# A nanobody interface on a bacterial DUF3221 protein

The starting design was a nanobody that lay across the strands of a bacterial DUF3221 domain-containing protein and reached onto a long loop beside them.

Target sequence: MIPVFALCLLAACSARKEATRPLTPGVEVVQCTLASNREFVGVLFRTTGPERYDPERMEAYLIDEATGEKYPVVRLQRIGRIAEFTTPGEKGVHHVMFRNREGKLKVGSYVTVVIGPGRQERVLIGE

Starting nanobody: QVQLVESGGGSVQAGGSLRLSCAASGYTSSILYMAWFRQAPGKGDERVAVIATLFGPTNYADSVKGRFTISQDNAKNTVYLQMNSLKPEDTALYYCASLSISGRELDVENWGQGTQVTVSS

A model of the two together, with the target as the first chain:
């Protein structure tokens, strides 16, 4: 007598895991780079759904994955809002700057990028 | 120090085009933003166009959107202002600037000397 219960549990677990992949939160990092003698980290990112980044309402920060330390976004009043800048040649791509306190983040650091509800882990800071 | 040198100014009839250049030299790795400003006779400075040098995003004053384009050639440390469909009210001294982030604003760190643009009817 084969227990039907055991077969159903295995099939349901496998099918459920394979059939339901969480959508990536609404951010995809295109590039993450140090700037101005390591005073800032610049992030070029794409929104991956209908949501818009709203620099007035959404939090944004980096988390240094080695230390857990957070690095806040720089909000420029009039000219520096992300919504007011347009990336040439690529629709839906935005930039944001984070202040790199004391230059602690370096080329080769891994960060988590958080922009509103969007989150991407294991982002490498490159050249 | 950063030094900025503009070129490309001159006189043109309304409807014409000019291309300004701004060559940066010195400690250019500190530059986050480059901008073009203009000062018309009897008026204050107007920030015409800004480019974020790291990734190239741009921002324009409403008065020039669709007519002016800021661009860069990072290999030459040079930014450009392509000015099309010029109008007499575009007559001004145009100058470039390097900007840095100060608190929540962009502050000018370095100014160029300027280049005159004159648009006649």

Numbering is sequential along each chain and follows no antibody scheme. All structures and effects described here were computed, and none was confirmed by experiment.

In CDR2, L54 and F55 rested on the target's strands, while V50, A52, P57 and N59 gathered around target F85. From CDR1, L32 sat against target S36, F40 and M97, and Y33 hydrogen-bonded to target H95. CDR3 followed the target loop from V74 to I79 using I101, R104 and L106, and framework residue R47 also met target I79. Each new design was made from the best so far, the incumbent, and compared with it.

## The strand face and its borders

The first design combined L32I and I101L, and predicted binding was reduced. Binder L32 and I101 had shared a hydrophobic patch formed by target F40 and M97, with I101 extending to target V74 and L76. Both mutations kept the size of the side chain and moved its branch point, so shape may matter here. The variant could not be placed reliably, leaving its contacts unknown.

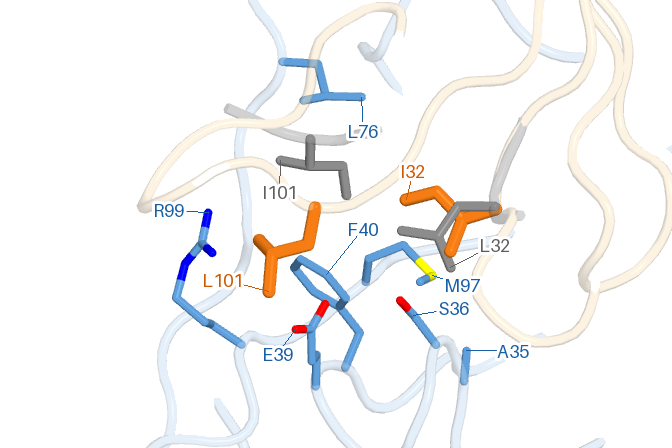
L32I and I101L are overlaid on the earlier pose near target S36, F40, L76 and M97, with old side chains gray, new ones orange and target residues blue. Only one of the repeated predictions is pictured each time, with dashes for its possible hydrogen bonds; a bond that most other predictions lack is treated as absent in the text.

F55I with T58N was predicted to weaken binding greatly. The ring of binder F55 had covered target Q31, G42, V43, L44 and H95, and binder T58 had hydrogen-bonded to the backbone of target T86. No dependable pose emerged. A glycine leaves a strand surface open to a flat ring, which isoleucine may replace poorly, although T58N could also have been responsible.

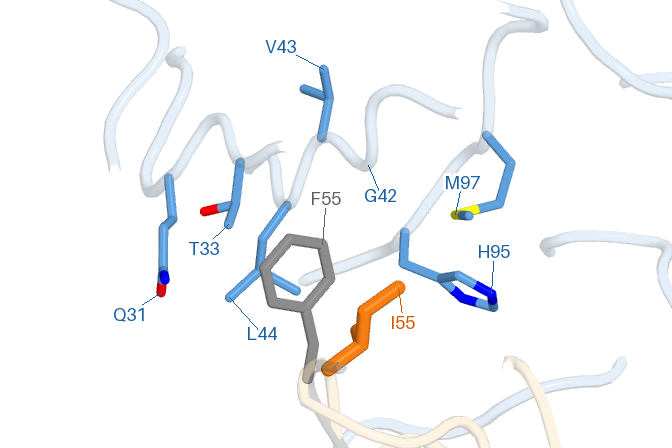
F55I is laid onto the earlier pose beside target Q31, G42, V43, L44 and H95.

With T58D and E105P, predicted affinity decreased sharply. Binder T58 had paired its main chain with target T86, whereas E105 had only grazed target L76 and Q77. The new binding geometry was uncertain. Aspartate favors an extended backbone less than threonine does, and proline restricts a loop, so either could have disturbed the fit.

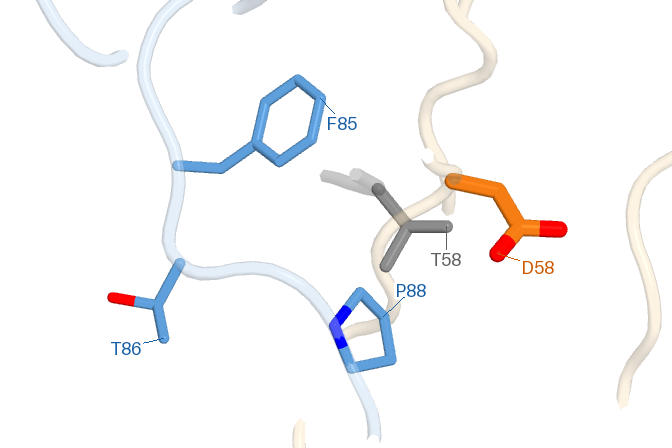
T58D is shown with target F85, T86 and P88.

S30T and Y33F together left predicted binding essentially unchanged, and the starting design remained the incumbent. Binder T30 made a backbone hydrogen bond to target S36, which serine had only brushed. F33 stayed against target F85 but, lacking the hydroxyl, lost the bond to target H95. The bond from binder Y27 to target N37 also disappeared, along with some packing elsewhere. Gains and losses may have balanced, or each may have mattered little.

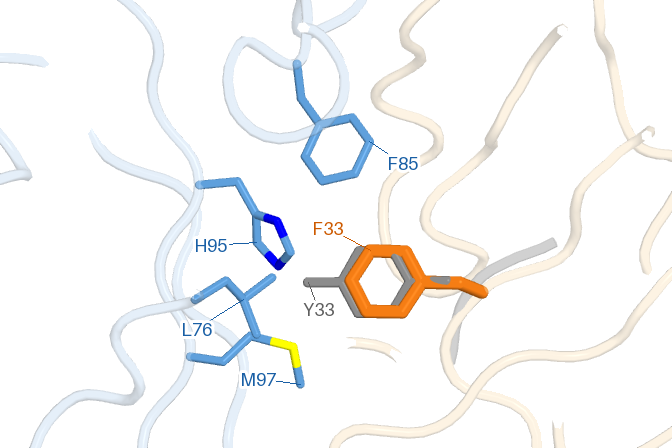
Y33F appears among target L76, F85, H95 and M97.

The next design carried F55W and G103P, which reduced predicted binding. Binder F55 had fitted over target G42 and its neighbors, while G103 had lain just within reach of target V74 and R99. Tryptophan might have been too large, or proline might have prevented a turn available to glycine. Without a trustworthy pose, neither explanation could be checked.

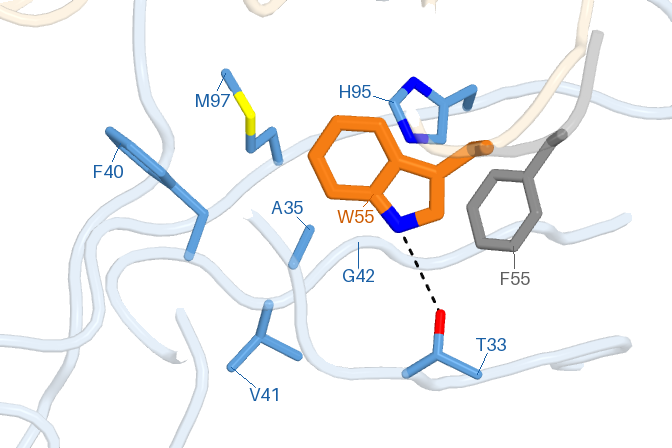
F55W is shown beside target T33, F40, G42, H95 and M97.

## Around target F85 and F40

N59M with S100N increased predicted affinity, and this design became the incumbent. Binder M59 gave up the asparagine's hydrogen bond to the backbone of target E84 and lay along target E84 and F85. N100 lightly touched target S36 and F40, where serine had made no lasting contact. Elsewhere, binder G103 gained a backbone hydrogen bond to target R99, and binder R47 stopped packing against target I79. The benefit could not be assigned to either mutation alone.

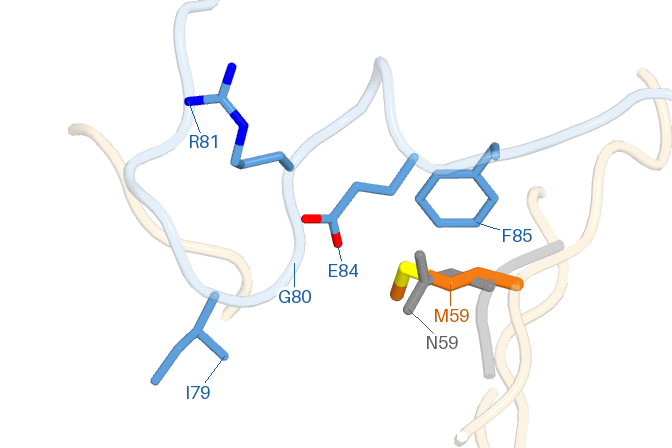
N59M is shown with target I79, G80, R81, E84 and F85.

Adding S30A and N100F was predicted to weaken binding, so neither was kept. In the incumbent, binder S30 had a backbone hydrogen bond to target S36, and alanine preserved it. F100 found no steady partner despite its size. Binder M59 gained some packing, but I101 lost target M97 and G103 lost its bond to target R99, suggesting that the ring may have unsettled CDR3.

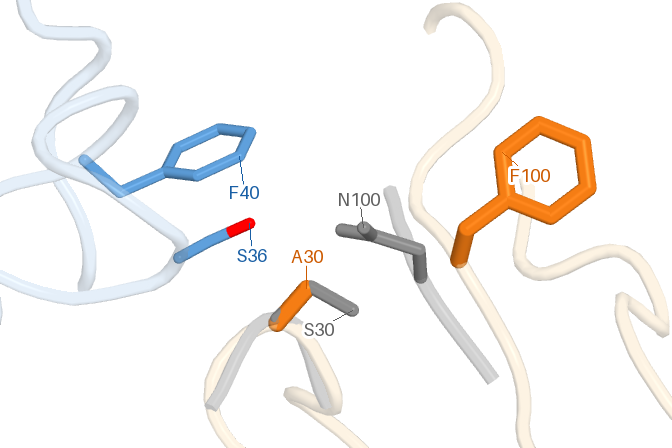
S30A and N100F are shown with target S36 and F40.

The single mutation A52I greatly reduced predicted binding. The methyl group of binder A52 had rested against target H95, in the region where CDR2 met target F85. The variant had no convincing placement, but the likeliest reading was that a larger, branched side chain had no room there.

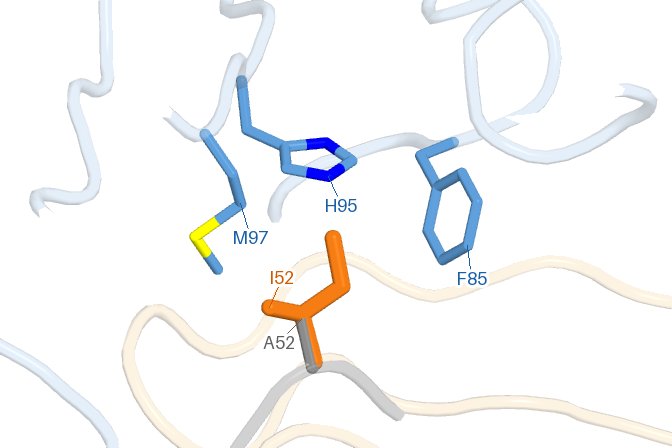
A52I appears next to target F85, H95 and M97.

The single mutation I101A improved predicted binding and was carried forward. Binder I101 had touched target F40, V74, L76 and M97, whereas alanine kept only F40. Meanwhile, binder Y33 gained packing against target L76 and H95, and R47 hydrogen-bonded to the backbone of target I79, although binder R104 lost its contacts with target Q77. Isoleucine may have propped the surfaces apart, so that trimming it let other residues settle. A side chain with many contacts is not necessarily the best one for its position.

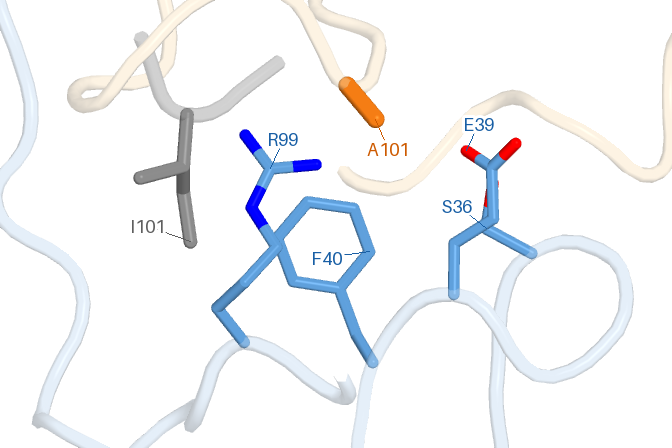
I101A is shown near target S36, E39, F40 and R99, with the old binder laid onto the new pose.

## The long target loop and the adjoining strands

L106W brought a large decrease in predicted affinity. In the incumbent, binder L106 had nestled against target F40, V74 and L76 while its main chain bonded to those of target R75 and Q77. No reliable pose was obtained with tryptophan. Backbone pairing requires a close approach, which the bulky indole probably obstructed.

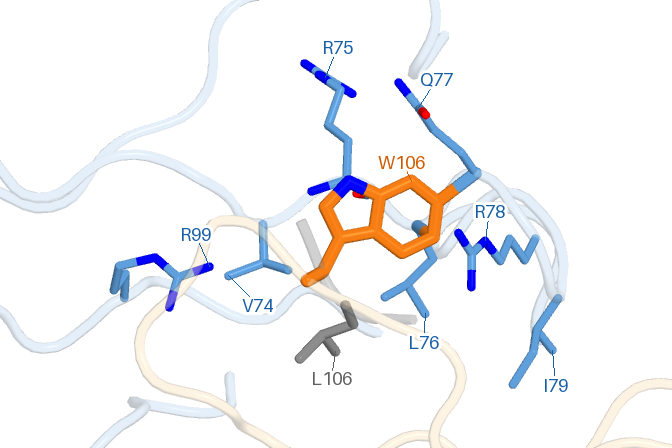
L106W is shown with target residues V74 through I79 and R99.

When S29D was combined with the reversion A101I, predicted binding was reduced. Binder S29 had hydrogen-bonded to target N37, but aspartate merely skimmed target S36. I101 recovered its former hydrophobic contacts, and binder Y33 lost its packing against target L76 and H95. This reversal supported the idea that bulk at 101 came at the expense of Y33, though S29D may have contributed to the decline.

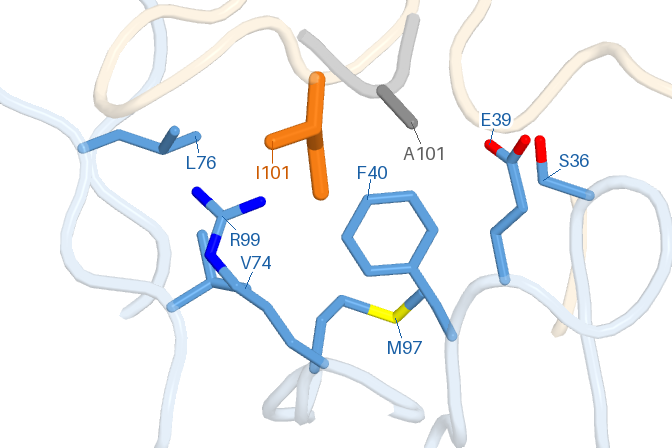
A101I appears among target F40, V74, L76, M97 and R99.

I51T and F55V were predicted to weaken binding severely. Binder I51 had made only glancing contact with target F85, while F55 had spread across target Q31, T33, G42, V43 and L44. The variant's position was unresolved. Valine could hardly cover the same area as the ring, making it a plausible cause, but a polar residue at 51 might also have disturbed CDR2.

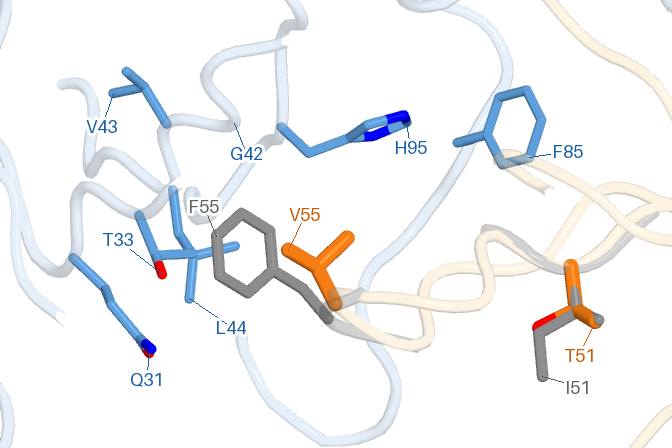
F55V and I51T are overlaid on the earlier pose with target Q31, T33, G42, L44, F85 and H95.

When the reversion M59N was combined with R104N, predicted binding was improved, giving a new incumbent. Binder N59 retained methionine's packing against target E84 and F85 and added hydrogen bonds to target E84 and the backbone of target I79. Binder R104 had by then lacked any steady contact, whereas N104 rested on target P72 and paired its backbone with target R75. Binder A101 also gained target V74 and a backbone bond to target R99, while L32 lost some packing. Short polar side chains seemed to suit this exposed loop, although their separate effects were unknown.

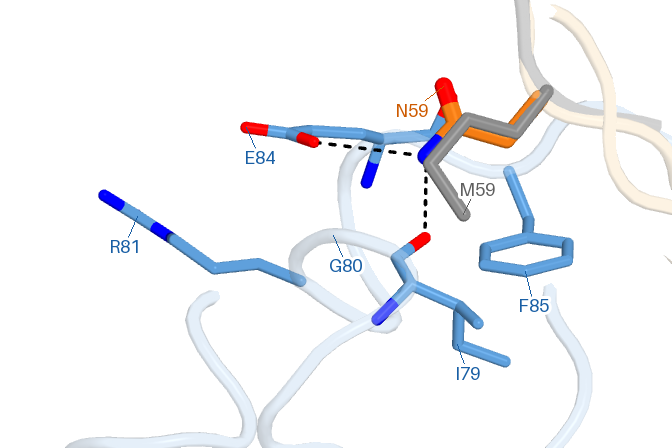
M59N is shown beside target I79, G80, R81, E84 and F85.

## The surfaces at target M97, I79 and V74

With L54E alone, predicted affinity decreased steeply. Binder L54 had covered target T33, A35 and M97, a largely nonpolar patch. The variant could not be positioned with confidence, but placing glutamate there would probably strip water from a charge without offering it a positive partner.

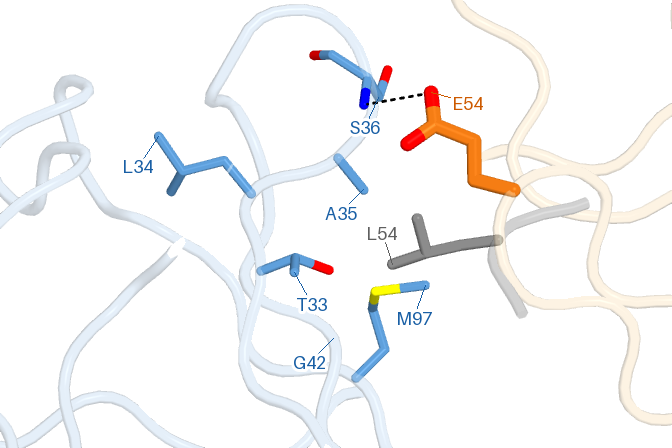
L54E appears beside target T33, A35, S36 and M97.

A design bearing S29W and L99D had much weaker predicted binding. Binder S29 had formed a backbone hydrogen bond with target S36, and binder L99 had leaned on target I79. The new contacts could not be established. A carboxylate would be a poor match for that isoleucine, and tryptophan might separately have crowded CDR1.

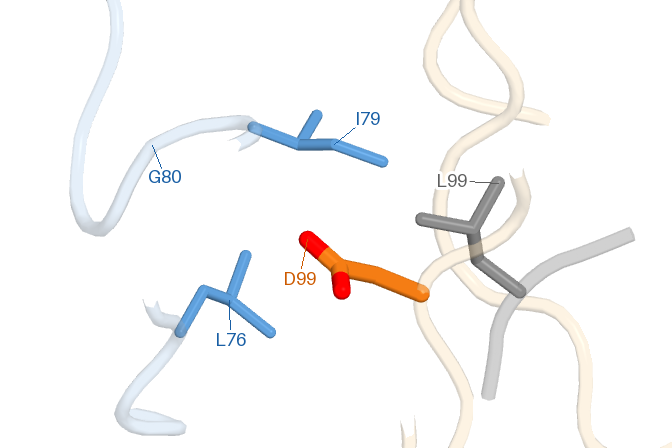
L99D is shown with target L76, I79 and G80.

A101L with G103D greatly reduced predicted binding, and the incumbent stood. Binder L101 still touched target F40 and V74 but lost alanine's backbone bond to target R99. D103 made no persistent contact, so no salt bridge formed with that arginine either. Although binder N104 gained a backbone bond to target Q77, Y33 lost its packing against target L76 and I79. This again suggested a cost for bulk at 101, possibly compounded by the loss of glycine.

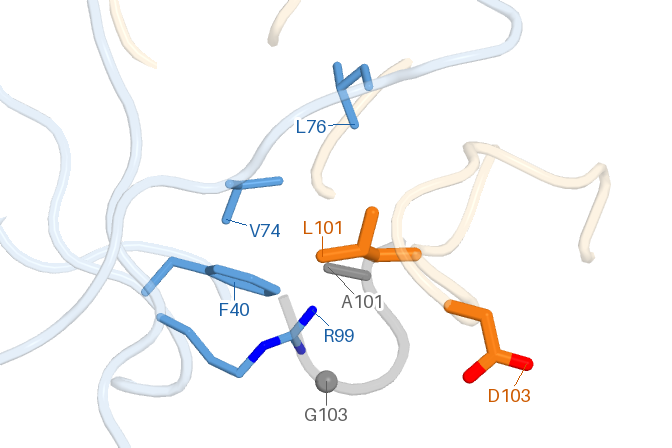
A101L and G103D are shown with target F40, V74, L76 and R99.

## The interface as a whole

The best design came from the M59N and R104N step and differed from the start by S100N, I101A and R104N, all in CDR3. Its predicted binding was greatly improved over the starting design, although confidence in the modelled interface was only moderate.

Final nanobody: QVQLVESGGGSVQAGGSLRLSCAASGYTSSILYMAWFRQAPGKGDERVAVIATLFGPTNYADSVKGRFTISQDNAKNTVYLQMNSLKPEDTALYYCASLNASGNELDVENWGQGTQVTVSS

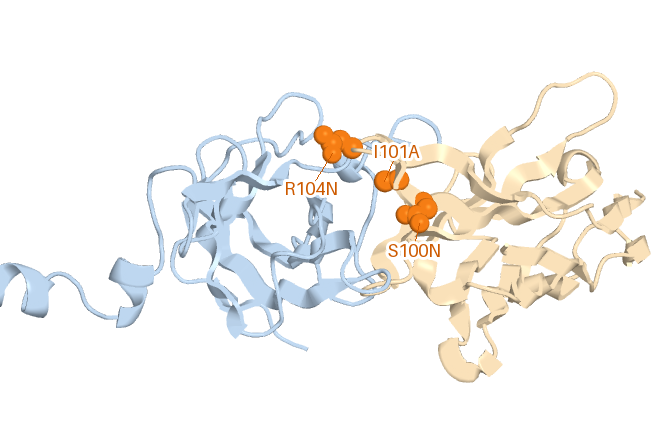
The whole final complex is shown with the target pale blue, the binder pale orange and the side chains that differ from the start as orange spheres.

On the target's strands, the predictions favored a closely fitted hydrophobic surface: binder F55 over target G42, L54 on target T33, A35 and M97, and a small A52 against target H95. Binder Y33, V50 and P57 surrounded target F85, with T58 pairing to the backbone of target T86. Binder position 59 was less settled, since both methionine and asparagine appeared in designs with improved predicted binding.

Along the long target loop, they favored a compact CDR3, with alanine at 101, leucines at 99 and 106 against target I79, and backbone bonds from N104 and L106 to target R75. Of the retained mutations, only I101A was tested alone. The clearest things to avoid were added bulk at binder positions 52, 101 and 106 and a negative charge at 54. With less certainty, because the mutations came in pairs, the predictions also favored keeping binder F55, T58 and G103 and leaving binder position 99 nonpolar.